# A nanobody against a helical face of a LysR family regulator

An arginine stands out from a helix of the target, a LysR family transcriptional regulator from Pseudomonadota, offering both a positive charge and an aliphatic stalk. Beyond it lie small and nonpolar residues, then glutamates and a loop. The binder is a 114-residue nanobody, numbered sequentially rather than by an antibody scheme. All structures and effects on binding described here come from computation, not experiment.

Target sequence: MLDLRRLRYFVALADELHFGRAAQRLHVAQPPLTRQIGLLEAELEFPLFQRTSRTVQLTTAGRRFLPFARAIVDDCVRAEDYARKLARGTAGS

Starting nanobody: QVQLVESGGGLVQVGGSLRLSCVVSGSVRKLAILGWYRQAPGKRREMVADIFLFGNTEYAGSVKGRFTISRDNAKKTSYLQMNNVKPEDTGVYYCRLDTKGEYWGQGTQVTVSS

Modelled complex:
Amino acid sequence: MLDLRRLRYFVALADELHFGRAAQRLHVAQPPLTRQIGLLEAELEFPLFQRTSRTVQLTTAGRRFLPFARAIVDDCVRAEDYARKLARGTAGS
Amino acid sequence: QVQLVESGGGLVQVGGSLRLSCVVSGSVRKLAILGWYRQAPGKRREMVADIFLFGNTEYAGSVKGRFTISRDNAKKTSYLQMNNVKPEDTGVYYCRLDTKGEYWGQGTQVTVSS
């Protein structure tokens, strides 16, 4: 089963193409970000990024997977927002 | 059960080379991240090198250019080639597997002598 934290980290890194900036956006240190990306790639059984000492780029598989990851993350945010509305004020209505 | 068994530790002269091996056994589906950590007396265990399933590597700054991590997925083995060793490289070296959990070997002693 796909891990939501790993998908969020993947989306952030795909947007930034820079580990430091993605880690900053996510409010985590860079080693945990690197770890979660590696674990996601192992789970999927294909690389999402290709890296040199100076660059980070999506692989073809990464570019193709990104829309799915983004949709899942966005739907989770929407579900959480809706649940908060239910908890605050719509339970009686 | 997942077991990690290190080998190849021992005494090595300053400037010399040593190769550590770690064999992973047991019920593990994927060897996502294989790594080597070390602990000198009185210090915290520190990362030395990690190798990811698709070949990316990361190194501690103090060993970059001198140590090389590699893996053989068919043999479920990681290797740490230690070249141009220094007295500061002395310590217990632990193999690590990071996958759906974190697993450690028992460690192997490396002692760098002058």

The arginine is the target's R35, initially met by the binder's I33 and D98, with the like-charged R96 nearby. Binder positions 29–33 belong to CDR1, 52–58 to CDR2 and 96–101 to CDR3. Each trial mutates the baseline, the best design so far.

## Trial 1: L53V/F54D/N56Q

In CDR2, L53 rests on target A42, F54 on target E41, E45, F46 and P47, and N56 on target R51. Predicted affinity falls sharply, and no reliable complex emerges. A likely cause is D54, which puts a negative charge beside two glutamates, although the other mutations may contribute.

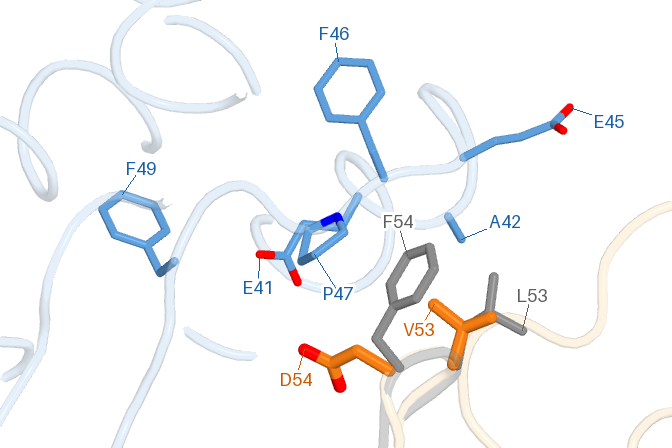
F54D and L53V, overlaid on the earlier pose near target E41, A42, E45 and F46, with old side chains gray, new ones orange and target residues blue. Dashes in these pictures mark polar contacts in a single prediction; a bond that most other predictions lack is treated as absent in the text.

## Trial 2: L53F/F54L

The leucine on target A42 and the phenylalanine on the E41–P47 patch trade places. The variant comes out far behind in the prediction, with its placement uncertain. Composition is unchanged, so shape probably matters as well as hydrophobicity.

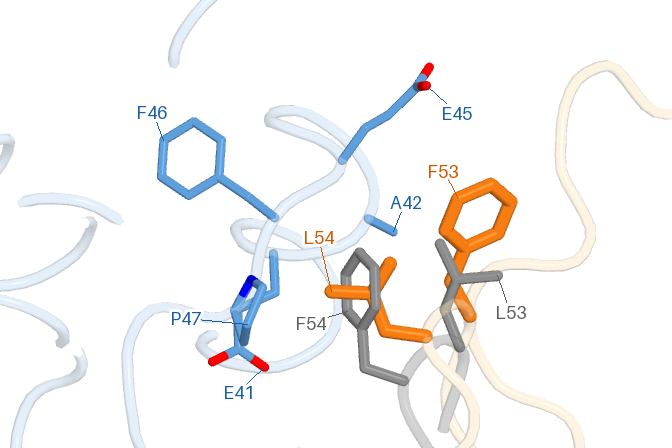
L53F and F54L with target E41, A42, E45, F46 and P47.

## Trial 3: L53M/K100D

L53 lies against target A42, while K100 in CDR3 has no lasting contact. Predicted binding is improved, and both mutations enter the baseline. M53 still touches A42 and D100 finds no steady partner, so the contacts do not explain the gain. Flexible methionine may fit better, or the charge reversal may suit an arginine-rich target.

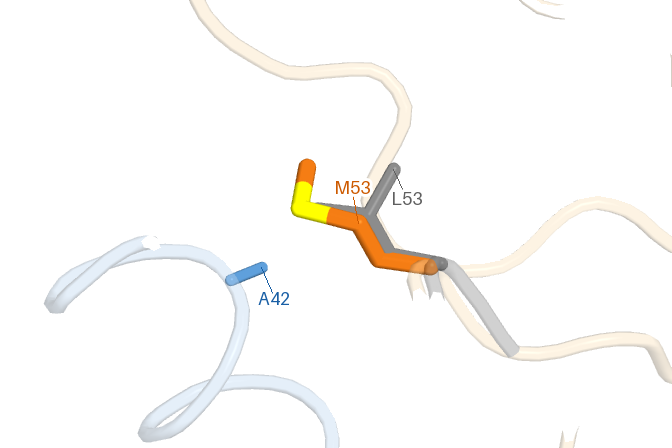
L53M beside target A42.

## Trial 4: N56D/G101P

N56 leans on target R51, and G101 makes no stable contact. Predicted affinity increases, making this the new baseline.

D56 adds a salt bridge to its packing against R51. The binder's E58 also pairs with R51, and D100 now bridges to target R6 and R35. Charge complementarity is a plausible reason, and P101, though without a partner, may help by stiffening CDR3.

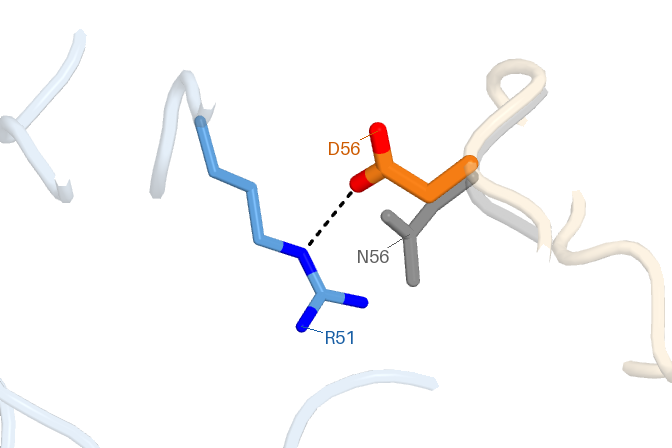
N56D beside target R51.

## Trial 5: K30N/F52Y/E58N

K30 hydrogen-bonds to the backbone of target A42 and E43 and pairs with target E45. F52 covers target T34 and G38, and E58 pairs with target R51. The variant is expected to be a stronger binder, and all three mutations are kept.

Y52 extends the ring's contact to R35, N30 simply rests on A42, and N58 has no steady partner. The binder's R29 now sits near the like-charged target R6. With two salt bridges gone, the contacts explain the gain poorly, but broader aromatic packing may compensate. Glycine's lack of a side chain lets a ring lie close to a helix.

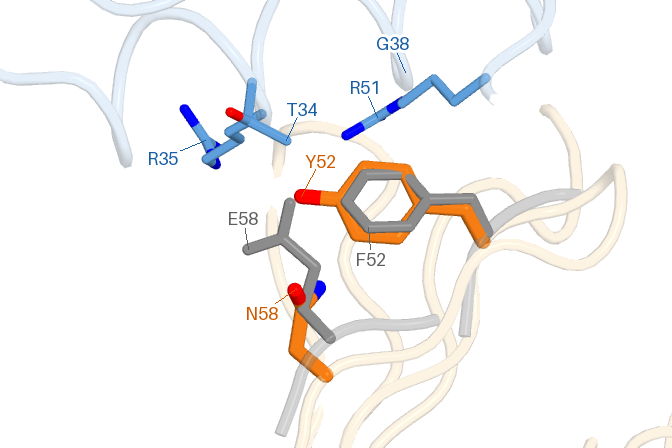
F52Y and E58N with target T34, R35, G38 and R51.

## Trial 6: Y52E/T99V/D100G

Y52 covers target T34, R35 and G38, T99 grazes target L39, and D100 pairs with target R6. Predicted binding is greatly reduced, and the model cannot place the nanobody with confidence. Losing both a ring and a salt bridge probably outweighs any attraction between E52 and the target's arginines.

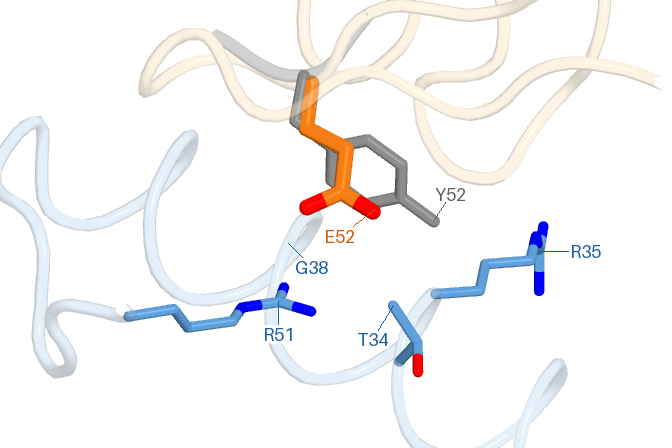
Y52E, overlaid on the earlier pose, with target T34, R35, G38 and R51.

## Trial 7: R29S/N30D

In CDR1, R29 lies near target R6 and N30 touches target A42. Predicted affinity drops steeply, leaving no dependable pose. Removing a like-charge pair might seem helpful, but both mutations make the loop more negative near target E43 and E45, which may repel it.

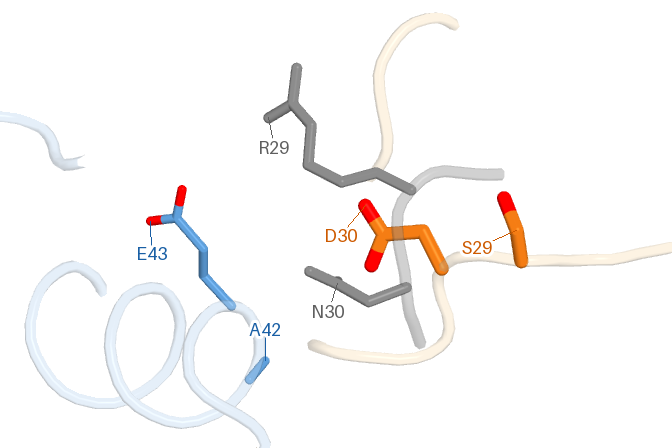
R29S and N30D with target A42 and E43.

## Trial 8: A32H/Y52K/D100Y

A32 sits against target L39, Y52 lies along the helix, and D100 bridges to target R6. A much weaker binder is predicted, with no settled orientation. Histidine may crowd L39, lysine brings positive charge toward R35, and tyrosine cannot form the salt bridge. Any of these could be responsible.

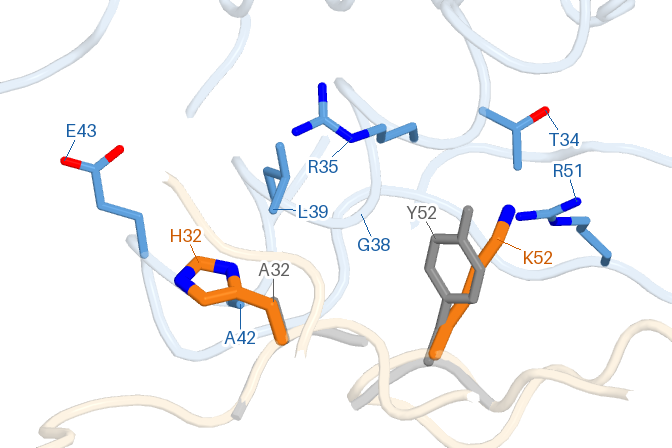
A32H and Y52K, overlaid on the earlier pose, with target T34, R35, G38 and L39.

## Trial 9: Y52P/D98S

Y52 and D98 both engage target R35, one by packing and the other by charge. The variant lands far behind in the prediction. P52 has no steady contact, and S98 only brushes R35 and L39. The N30 contact with A42 and the D56 bridge to R51 also vanish, suggesting that the whole interface shifts when its center loosens.

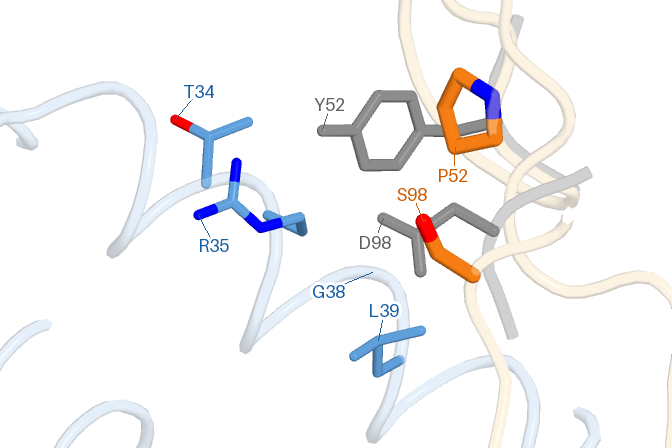
Y52P and D98S with target T34, R35, G38 and L39.

## Trial 10: N30K/A32P/D100K

N30 touches target A42, A32 touches target L39, and D100 pairs with target R6. Predicted affinity decreases greatly.

Yet CDR1 gains contacts: K30 hydrogen-bonds to the E43 backbone, K30 and R29 both pair with E45, and P32 touches L39 and A42. K100 has no steady partner. Both lysines were present in the starting design, so neither rules out a complex. The lost R6 bridge, or backbone strain from proline, may cost more than the new contacts return.

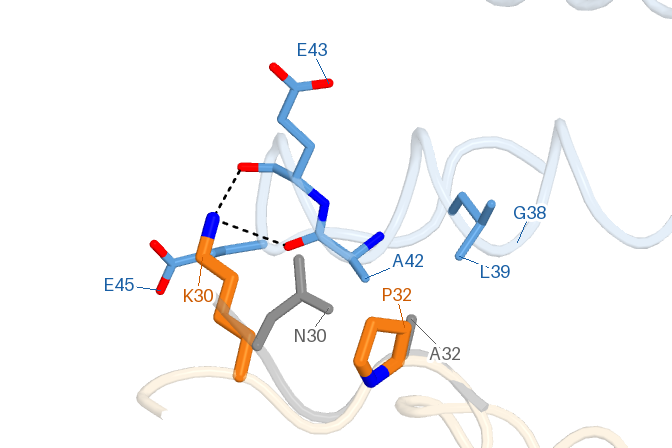
N30K and A32P with target L39, A42, E43 and E45.

## Trial 11: N30Q/Y52K/T99H

N30 rests on target A42, Y52 spans target T34, R35 and G38, and T99 skims target L39. Predicted binding is sharply reduced, and the docking becomes uncertain. As in trial 8, lysine in place of the ring near R35 is a suspect, but again it does not come alone.

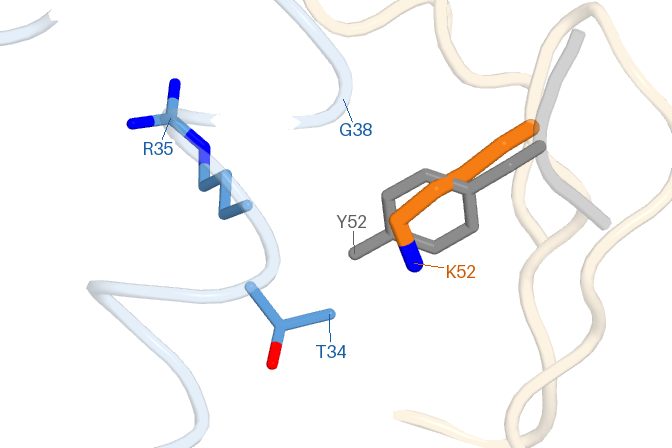
Y52K with target T34, R35 and G38.

## Trial 12: F54K/T99M

F54 fills the patch formed by target E41, E45, F46 and P47, while T99 lightly touches target L39. The variant is expected to bind far more weakly.

K54 forms a salt bridge with E41 and a hydrogen bond to the target's F49 backbone, but gives up the other three residues. M99 remains marginal, and the N30 contact and D56 bridge are lost. Apparently an ion pair is a poor substitute for broad ring packing here.

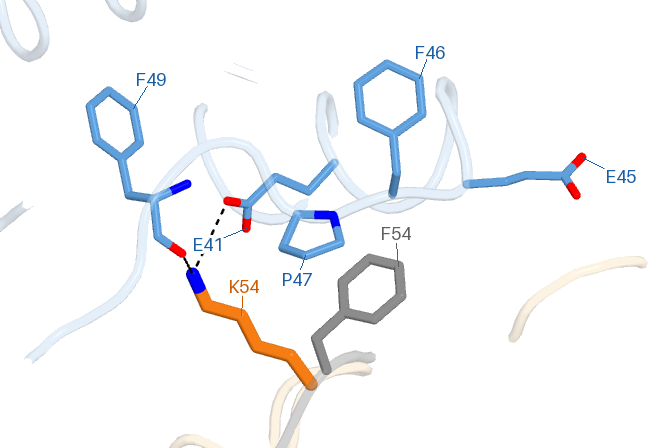
F54K with target E41, E45, F46, P47 and F49.

## Trial 13: I33Y/D100W

I33 nestles against target R35 and L39, and D100 pairs with target R6. Predicted affinity falls a long way, with no credible pose. Tyrosine may be too bulky for the isoleucine's place, and tryptophan removes the charge facing R6.

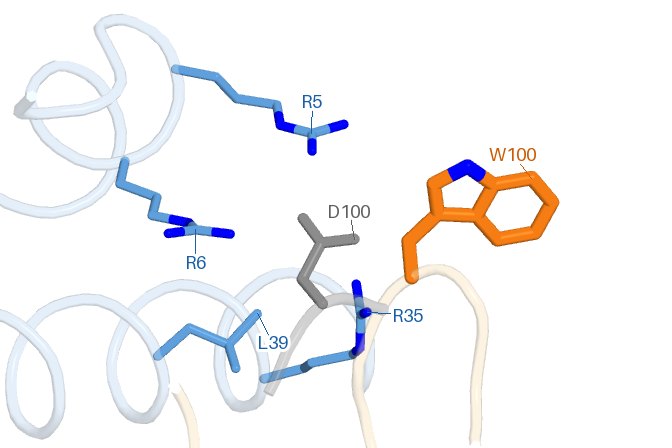
D100W, overlaid on the earlier pose, with target R5, R6, R35 and L39.

## Trial 14: N30G/D56E

N30 contacts target A42, and D56 bridges to target R51. The variant comes out behind in the prediction, though less severely than the earlier losers. G30 has no steady contact, E56 touches R51 without a salt bridge, and I33 loses target L39. The longer acid may misplace its carboxylate, while glycine may loosen CDR1.

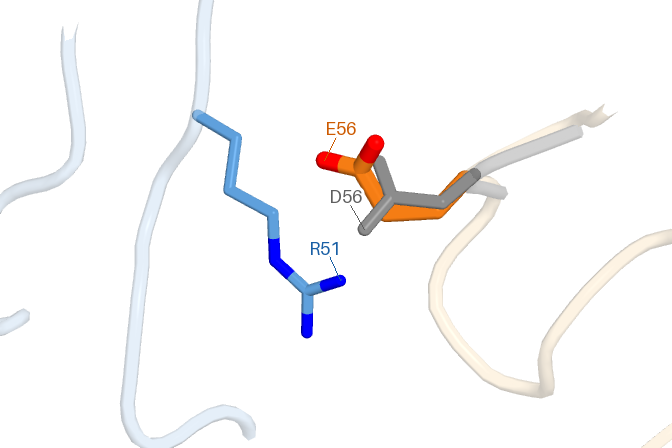
D56E beside target R51.

## Trial 15: N30D/Y52L/F54G

N30 sits on target A42, Y52 on the helix around target G38, and F54 on the E41–P47 patch. Predicted affinity decreases sharply, and no trustworthy complex forms. Both rings are gone, probably taking much of the packing with them, and D30 again approaches acidic target residues.

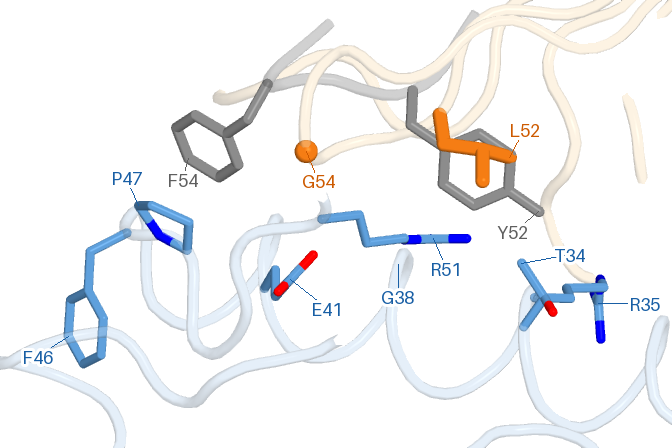
Y52L and F54G, overlaid on the earlier pose, with target T34, G38, E41, F46 and P47.

## Trial 16: Y52W/D98S

Y52 lies across target T34, R35 and G38, and D98 pairs with R35. The prediction is for a far weaker binder with an unresolved pose. Tryptophan may be too large, but D98S also appears in trial 9, so the missing salt bridge is an equally reasonable explanation.

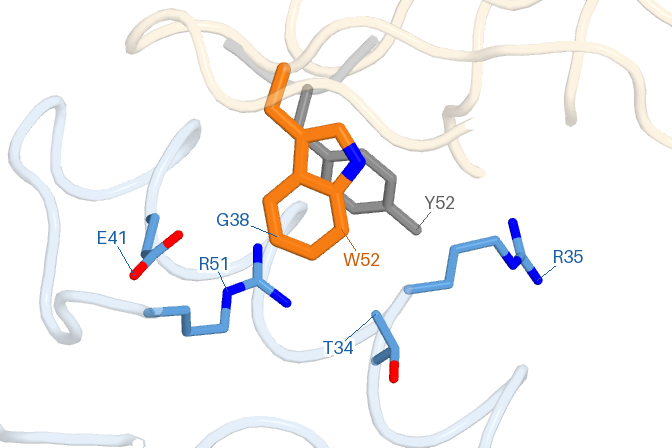
Y52W with target T34, R35, G38 and E41.

## Trial 17: I33V/D100N

I33 contacts target R35 and L39, and D100 pairs with target R6. Predicted binding is greatly reduced, again without a reliable pose. Both mutations are conservative, removing one carbon and one charge, which suggests that snug packing, the R6 bridge or both are important.

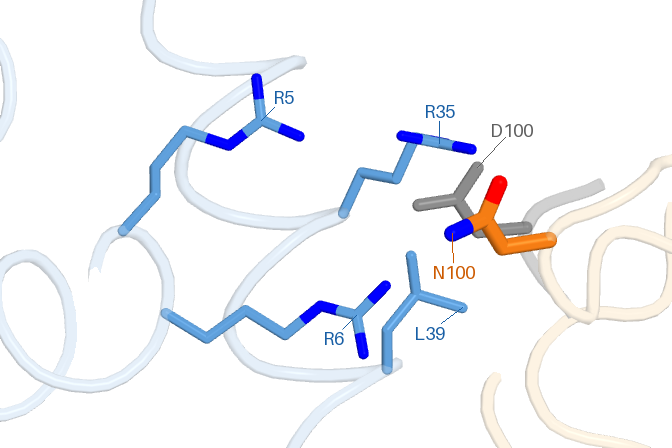
D100N, overlaid on the earlier pose, with target R5, R6, R35 and L39.

## What the target asks of a binder

The best design comes from trial 5 and carries K30N/F52Y/L53M/N56D/E58N/K100D/G101P. Its complex is confidently modelled, and its predicted binding is greatly improved over the start.

Final nanobody: QVQLVESGGGLVQVGGSLRLSCVVSGSVRNLAILGWYRQAPGKRREMVADIYMFGDTNYAGSVKGRFTISRDNAKKTSYLQMNNVKPEDTGVYYCRLDTDPEYWGQGTQVTVSS

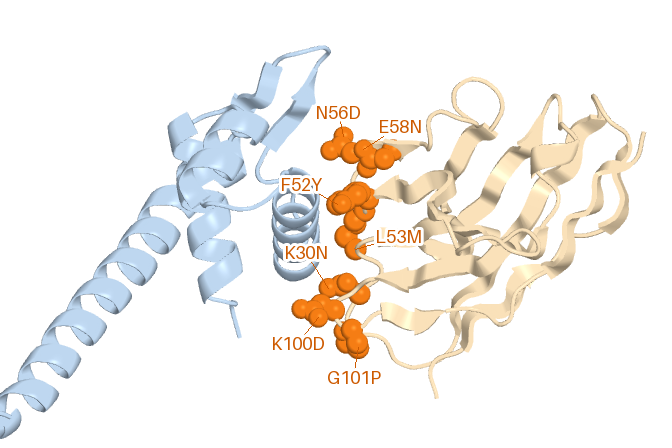
The final complex, with the target pale blue, the binder pale orange and side chains that differ from the start as orange spheres.

Every trial combines mutations, so individual preferences remain inferences. The predictions favor a closely fitted, largely nonpolar center: Y52 over target T34, R35 and G38, F54 on target E41, E45, F46 and P47, and M53 on target A42. In CDR1, they favor A32 against target L39, I33 against target R35 and L39, and a neutral N30 beside target A42.

Around this center, they favor three aspartates facing the target's arginines: D56 with R51, D98 with R35 and D100 with R6. The like charges at binder R29 and R96 appear tolerable.

The predictions argue against replacing either ring with a charged or smaller side chain, resizing I33, lengthening D56, removing the acid at 98 or 100, or placing one at 30. Extra salt bridges are no guarantee of higher predicted affinity, and appear most useful when the central packing stays intact.